# Engineering a minibinder against the CI repressor

The target was the CI repressor, a DNA-binding protein, and the sequence used may represent a single domain of it.

Target sequence: MTAIQKAIETVGGQTALAENLGVKQAHVWNWLWRNKRAPAKYIRQISKATNGSVSESDLLRDHEQQAIKD

Starting sequence of the 93-residue minibinder: SKEEIIDVMGEILMELEEQAEDEEDENEFYQIIEKLEKASEKEDLIKAFLEALKNLSAKNKKIVKKKAEKILKKRNLSPEVVRFLKKIIKVAN

A model of the two together, with the target as the first chain:
């Protein structure tokens, strides 16, 4: 399970995360399904939205997994 | 590939949200996202997306059709992506 997926579940859904961050819902859908990671510029905000349950390091690890995926 | 299909879905979802003009459009879009959130596998996601398109208003079906036609003009589309785009257009008519 990706950290972006855990973050979405923690805040109560894709719509809830999008509203928290001030971004479009389609972007959160793309992070989950297309990119499988949140953009680096939102990592801190996402971690804060989860009250730290999903750490910045967890979200950064999604980037590392996409880069090393083989 | 399924990844290419998901990319197409993402582009269409972005267009629908960008073109939303009123509360009815926004509610319809939220219903699509909610339906897609129930999917656990890529194939379930694709099926749910096509079903959600069938229930769109005429306005939003036109938006989907126009976007799908624009994507079809791109080069290097796999046969699977071309078939998916044509199915979207058929459902959105």

The site on the target comprised Gln14, Thr15, Gln25, Ala26, His27, Trp29, Asn30, Trp33 and Arg34 in helices, with Gly13 and Lys24 in loops. All structures and binding outcomes described here were computed, and none was measured.

Each trial mutated the parent sequence, meaning the best binder found up to that point, and was judged against it. Residues belong to the binder unless identified as the target's. The starting design could not be placed on the target with confidence.

Trial 1. The Ile33Lys and Leu36Lys variant was predicted to be less able to bind the target. Both mutations replaced hydrophobic side chains in helix 2 with charged ones, which can be costly in a helical core or at an interface. Neither parent nor variant had a reliable binding orientation, however, so no particular contact could be blamed.

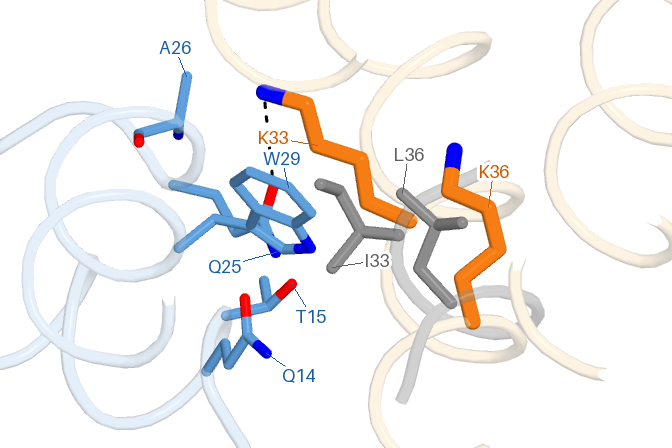
Ile33Lys and Leu36Lys, with old side chains in gray, new ones in orange, and target residues including Gln14, Gln25 and Trp29 in blue. Only one of the repeated predictions is pictured each time, with dashes for its possible hydrogen bonds; only those that persist from model to model count as bonds in the text.

Trial 2. With Gly10Gln and Leu13Met, recognition of the target was expected to deteriorate. In helix 1, the first mutation added a side chain where there had been none, and the second exchanged a branched side chain for a more flexible one. The arrangement of the complex remained uncertain, and the two effects could not be separated.

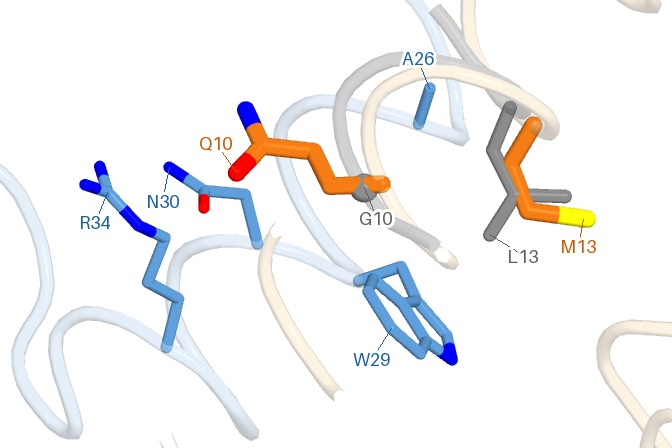
Gly10Gln and Leu13Met, with target Ala26, Trp29, Asn30 and Arg34.

Trial 3. Phe29Tyr made predicted binding weaker. The mutation added only a hydroxyl group to an aromatic ring in helix 2, and without a dependable model of either complex the loss went unexplained. The starting design remained the parent sequence.

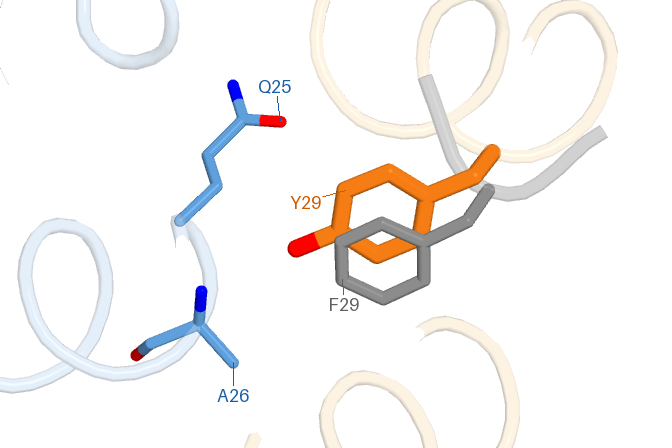
Phe29Tyr, with target Gln25 and Ala26.

Trial 4. The Tyr30Gln variant was predicted to be far better able to bind the target. The binder now took up a well-defined position, in which Gln30 of helix 2 lightly brushed target Thr15 and Gln25. Such slight contact seemed insufficient for so large a gain, suggesting that removal of the bulky ring had allowed the helices to settle against the target. This variant became the parent sequence.

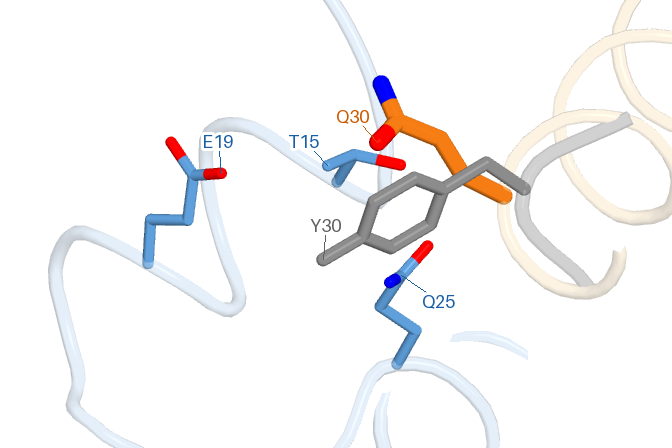
Tyr30Gln, with target Thr15, Glu19 and Gln25.

Trial 5. With Leu13Ile, recognition of the target was expected to worsen. Leu13 in helix 1 had packed against target Trp29. Isoleucine kept that contact and also reached target Ala26, but elsewhere Asp7 stopped packing against target Arg34. Isoleucine branches closer to the backbone and favors helices less than leucine does, so it may have disturbed the seating of helix 1. Leucine was retained.

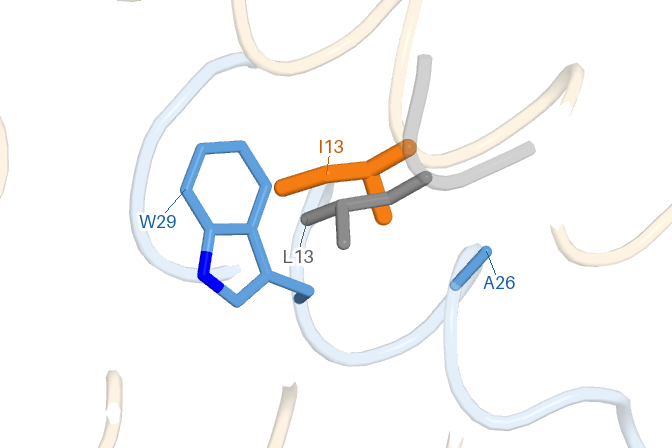
Leu13Ile, with target Ala26 and Trp29.

Trial 6. Met14Leu and Lys42Pro together made computed binding stronger. Leu14 in helix 1 lay against target Ala26 and His27, as methionine had, while position 42 in helix 3 made no persistent target contact before or after. Elsewhere, Glu11 gained a salt bridge to target Arg34, and Gln30 packed against target Gln25. The less flexible leucine may have fitted more snugly, or proline may have steadied the start of its helix, but neither was tested alone. Both were carried forward.

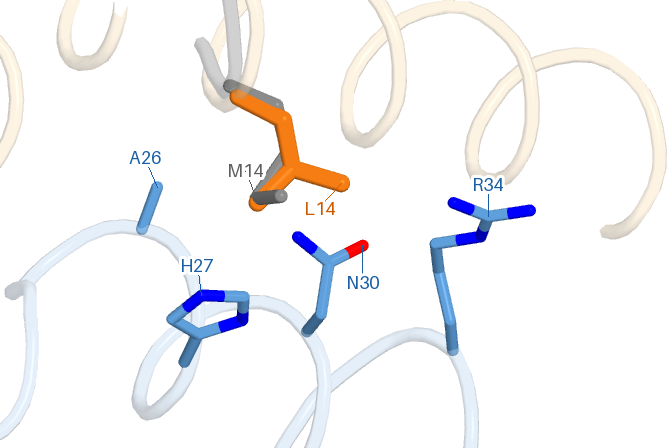
Met14Leu, with target Ala26, His27, Asn30 and Arg34.

Trial 7. The Asp7Ala variant was predicted to be better able to bind the target. Asp7 in helix 1 had formed a salt bridge with target Arg34, whereas alanine simply packed against that residue. Alanine favors helices and carries no charge that must shed water on binding. With Glu11 already available to pair with the arginine, these advantages plausibly outweighed the lost bridge. Ala7 entered the parent sequence.

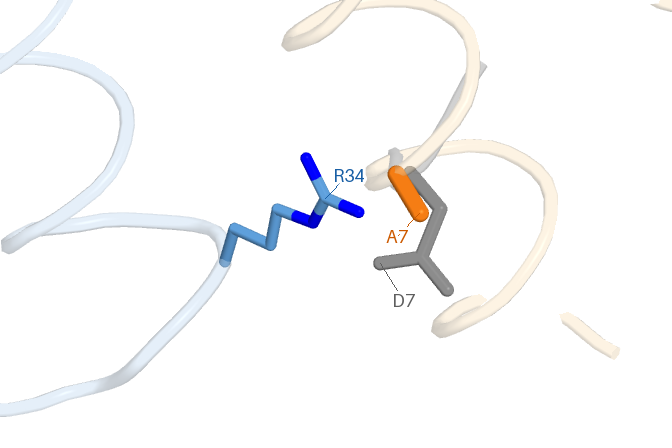
Asp7Ala, with target Arg34.

Trial 8. With Glu11Met, recognition of the target was expected to deteriorate. Glu11 in helix 1 had both packed against target Arg34 and formed a salt bridge with it, but methionine only grazed it. A neutral side chain of similar length was apparently no substitute for the carboxylate, and glutamate stayed.

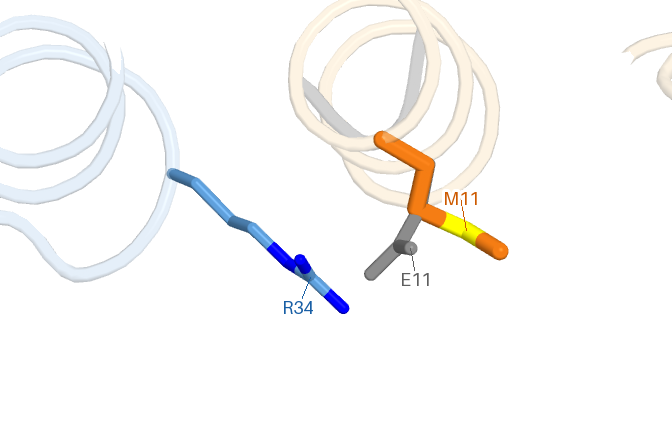
Glu11Met, with target Arg34.

Trial 9. Glu17Asp made modelled binding weaker. Glu17 in helix 1 had rested against target Lys24, Gln25 and Ala26 and formed hydrogen bonds to the backbone of the latter two. Aspartate preserved the charge and the hydrogen bonds but lost the packing against target Gln25. The additional methylene group of glutamate probably allowed a better fit, and the parent sequence was kept.

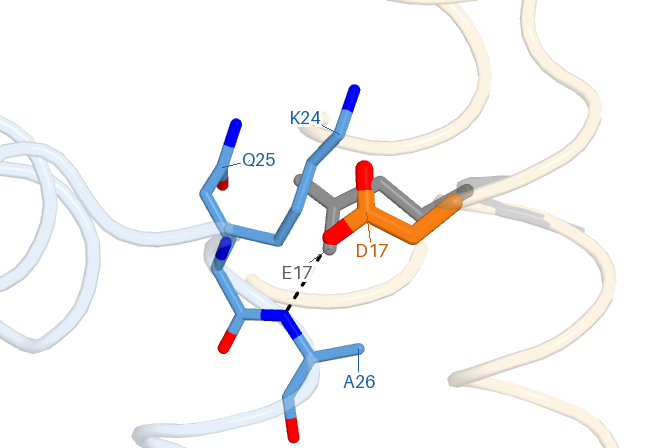
Glu17Asp, with target Lys24, Gln25 and Ala26.

Trial 10. The Ala7Lys and Glu37Leu variant was predicted to be far less able to bind the target, and it could no longer be positioned reliably. In the parent, Ala7 had packed against target Arg34, while Glu37 in helix 2 had lain against target Gln14 and hydrogen-bonded to its backbone. Lysine may have repelled the arginine, and a leucine side chain could not supply the hydrogen bond. Either change or both could have caused the loss, and neither was kept.

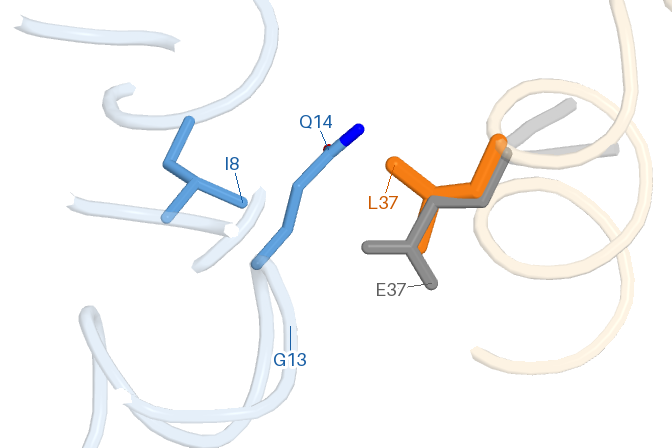
Glu37Leu, with the variant superimposed on the parent's bound position, and target Ile8, Gly13 and Gln14.

Trial 11. With Gln30Asn, recognition of the target was expected to continue essentially unaltered. Gln30 in helix 2 had packed against target Thr15, and the shorter asparagine instead formed a hydrogen bond to target Gln25. Either amide seemed to suit this polar patch, where the larger tyrosine had fared poorly. Glutamine remained in the parent sequence.

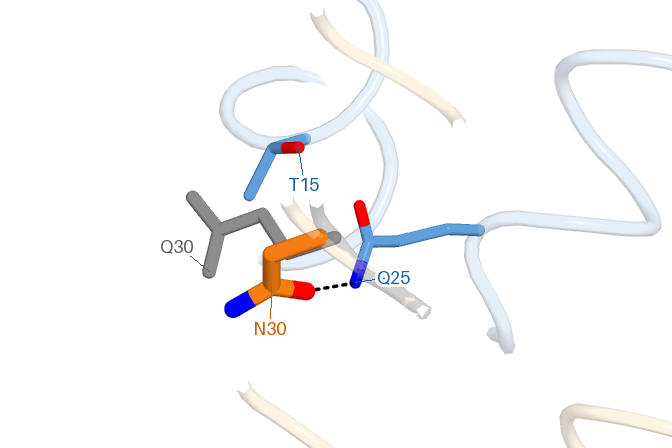
Gln30Asn, with target Thr15 and Gln25.

Trial 12. Glu11Gly made predicted binding weaker. The salt bridge and packing with target Arg34 both disappeared, leaving the position without a lasting target contact. Glycine may also have loosened helix 1, but because methionine had likewise been unfavorable, loss of the arginine interaction was the simpler common explanation. The mutation was discarded.

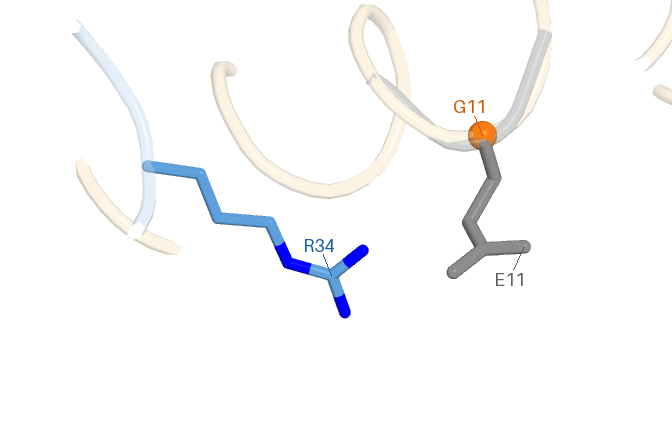
Glu11Gly, with target Arg34.

Trial 13. The Glu17Ser and Ser40Tyr variant was computed to be much less able to bind the target. Serine at position 17 lost the hydrogen bonds to the backbone of target Gln25 and Ala26 and only skimmed target Lys24 and Ala26. In the loop after helix 2, Tyr40 lost the faint contact that Ser40 had made with target Trp33. The contacts changed more at position 17, although the penalty could not be assigned to that mutation alone. Both were dropped.

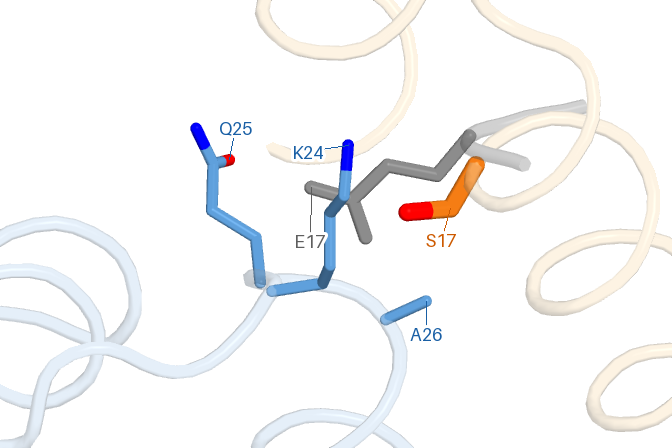
Glu17Ser, with target Lys24, Gln25 and Ala26.

Trial 14. With Phe29Glu and Leu45Tyr, recognition of the target was expected to deteriorate sharply, and no trustworthy binding orientation remained. Phe29 in helix 2 had packed against target Gln25 and Ala26, and Leu45 in helix 3 against target Trp29 and Trp33. A charge at the first position or a larger ring at the second could have disrupted this packing, or the binder's own fold. The parent sequence stood.

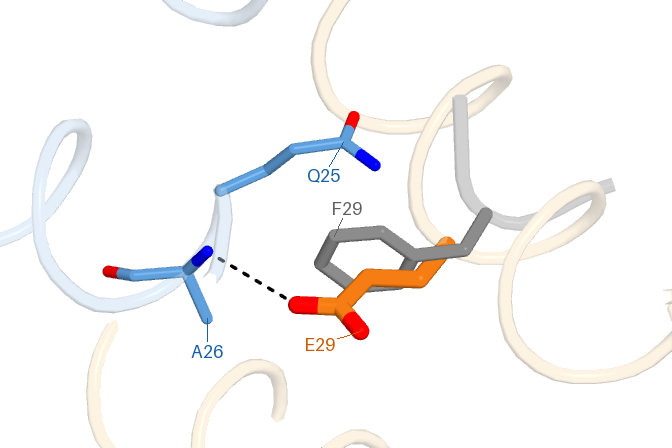
Phe29Glu, with target Gln25 and Ala26.

Trial 15. Met9Glu and Ala39Val together made computed binding weaker. Position 9 in helix 1 still packed against target Trp29, loop position 39 still grazed target Trp33, and Pro42 gained packing against that same Trp33. The contacts alone therefore did not explain the decline. Placing a carboxylate against a largely nonpolar ring was one possible cost, though valine may also have contributed. Neither mutation was retained.

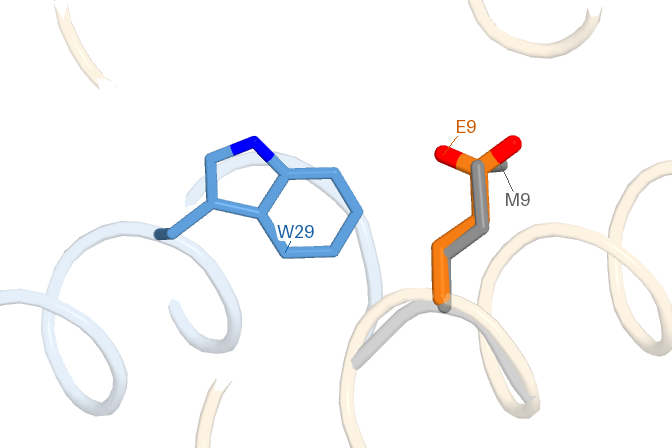
Met9Glu, with target Trp29.

Trial 16. The Glu17Leu and Phe29Gln variant was predicted to be far less able to bind the target, and its placement became uncertain. Both original residues had met target Gln25 and Ala26, with Glu17 bonding to their backbone and Phe29 supplying a nonpolar surface. The mutations reversed this arrangement of polar and nonpolar groups, which probably spoiled the match. Their separate effects were unknown, and both were discarded.

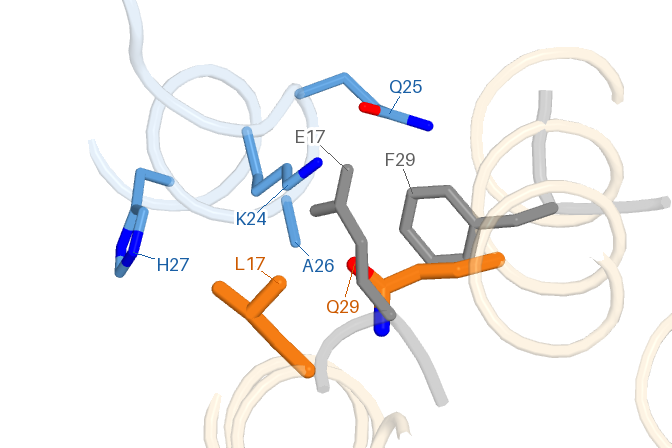
Glu17Leu and Phe29Gln, with target Lys24, Gln25, Ala26 and His27.

Trial 17. With Leu36Tyr and Ala39Ile, recognition of the target was expected to worsen greatly. Tyr36 in helix 2 packed against target Trp29, as leucine had, and Ile39 turned a glancing contact with target Trp33 into fuller packing. These contacts offered no clear reason for the loss, although the larger side chains may have crowded the tryptophans or strained the binder. The parent sequence was unchanged.

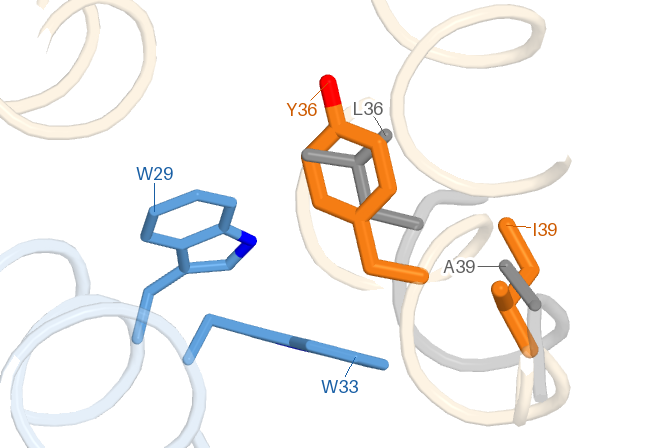
Leu36Tyr and Ala39Ile, with target Trp29 and Trp33.

Trial 18. Ile33Met and Ala39Glu together made predicted binding stronger. Ile33 in helix 2 had packed against target Gln14 and Trp29, whereas methionine lay against target Gln25 and Trp29. Glu39, like alanine, only brushed target Trp33. Elsewhere, Pro42 gained packing against target Trp33, and Phe29 lost its packing against target Ala26. Flexible methionine may have followed the surface better, and glutamate may have suited the loop, but the contributions were not separated. Both entered the parent sequence.

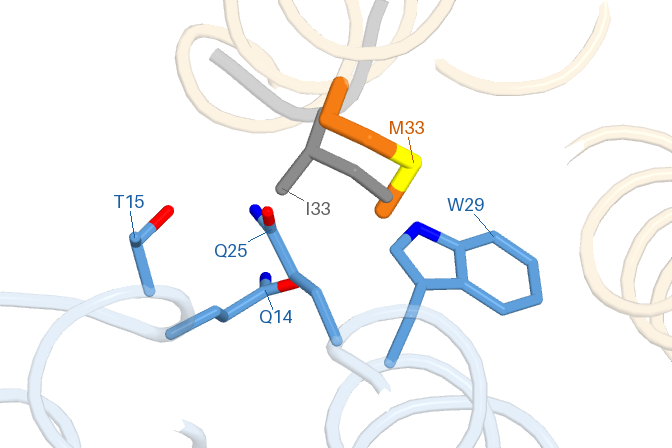
Ile33Met, with target Gln14, Thr15, Gln25 and Trp29.

Trial 19. The Glu18Asp and Glu41Thr variant was predicted to be about as able to bind the target as its parent. Before and after mutation, position 18 in helix 1 made only marginal contact with target Lys24, as did loop position 41 with target Trp33. Phe29 regained packing against target Ala26, while Leu36 lost it against target Trp29. These peripheral substitutions appeared to be tolerated, but were not adopted.

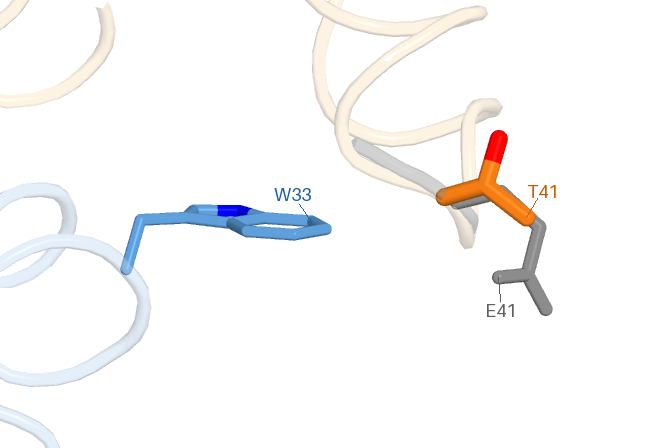
Glu41Thr, with target Trp33.

The best design overall came from trial 18 and carried Asp7Ala, Met14Leu, Tyr30Gln, Ile33Met, Ala39Glu and Lys42Pro. Its interface was modelled with confidence, and it was predicted to bind far better than the starting design.

Final sequence: SKEEIIAVMGEILLELEEQAEDEEDENEFQQIMEKLEKESEPEDLIKAFLEALKNLSAKNKKIVKKKAEKILKKRNLSPEVVRFLKKIIKVAN

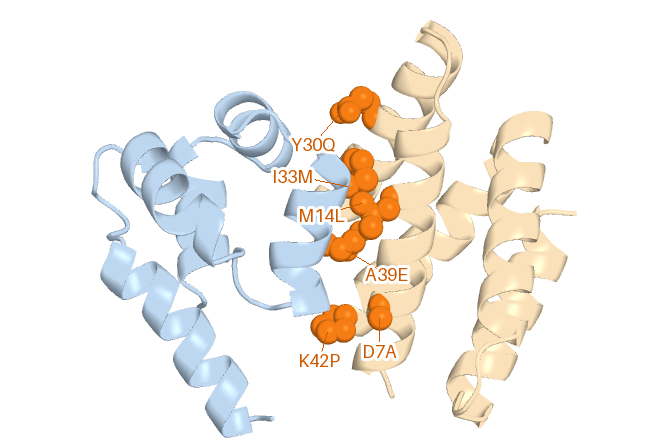
The final complex, with the target in pale blue, the binder in pale orange, and side chains that differ from the start as orange spheres.

Taken together, the predictions favored a binder that surrounded target Trp29 and Trp33 with nonpolar, nonaromatic side chains, supplied here by Ile6, Met9, Leu13, Met33, Leu36, Pro42 and Leu45. Leu14 extended the packing to target Ala26 and His27, and the backbone of Gly10 hydrogen-bonded to target Asn30. Around this center they favored glutamates: Glu17 to reach the backbone of target Gln25 and Ala26, Glu11 to pair with target Arg34 and, on less direct evidence, Glu37 to meet the backbone of target Gln14. They also favored a small, neutral alanine at position 7 and an amide side chain at position 30.

The predictions argued against tyrosine at position 29 or 30, isoleucine at 13, a shorter side chain at 17 and loss of the acid at 11. More tentatively, because the evidence came from paired mutations, they disfavored a positive charge facing target Arg34, polar replacements for Phe29, and new charges or bulky rings at the positions packed against target Trp29.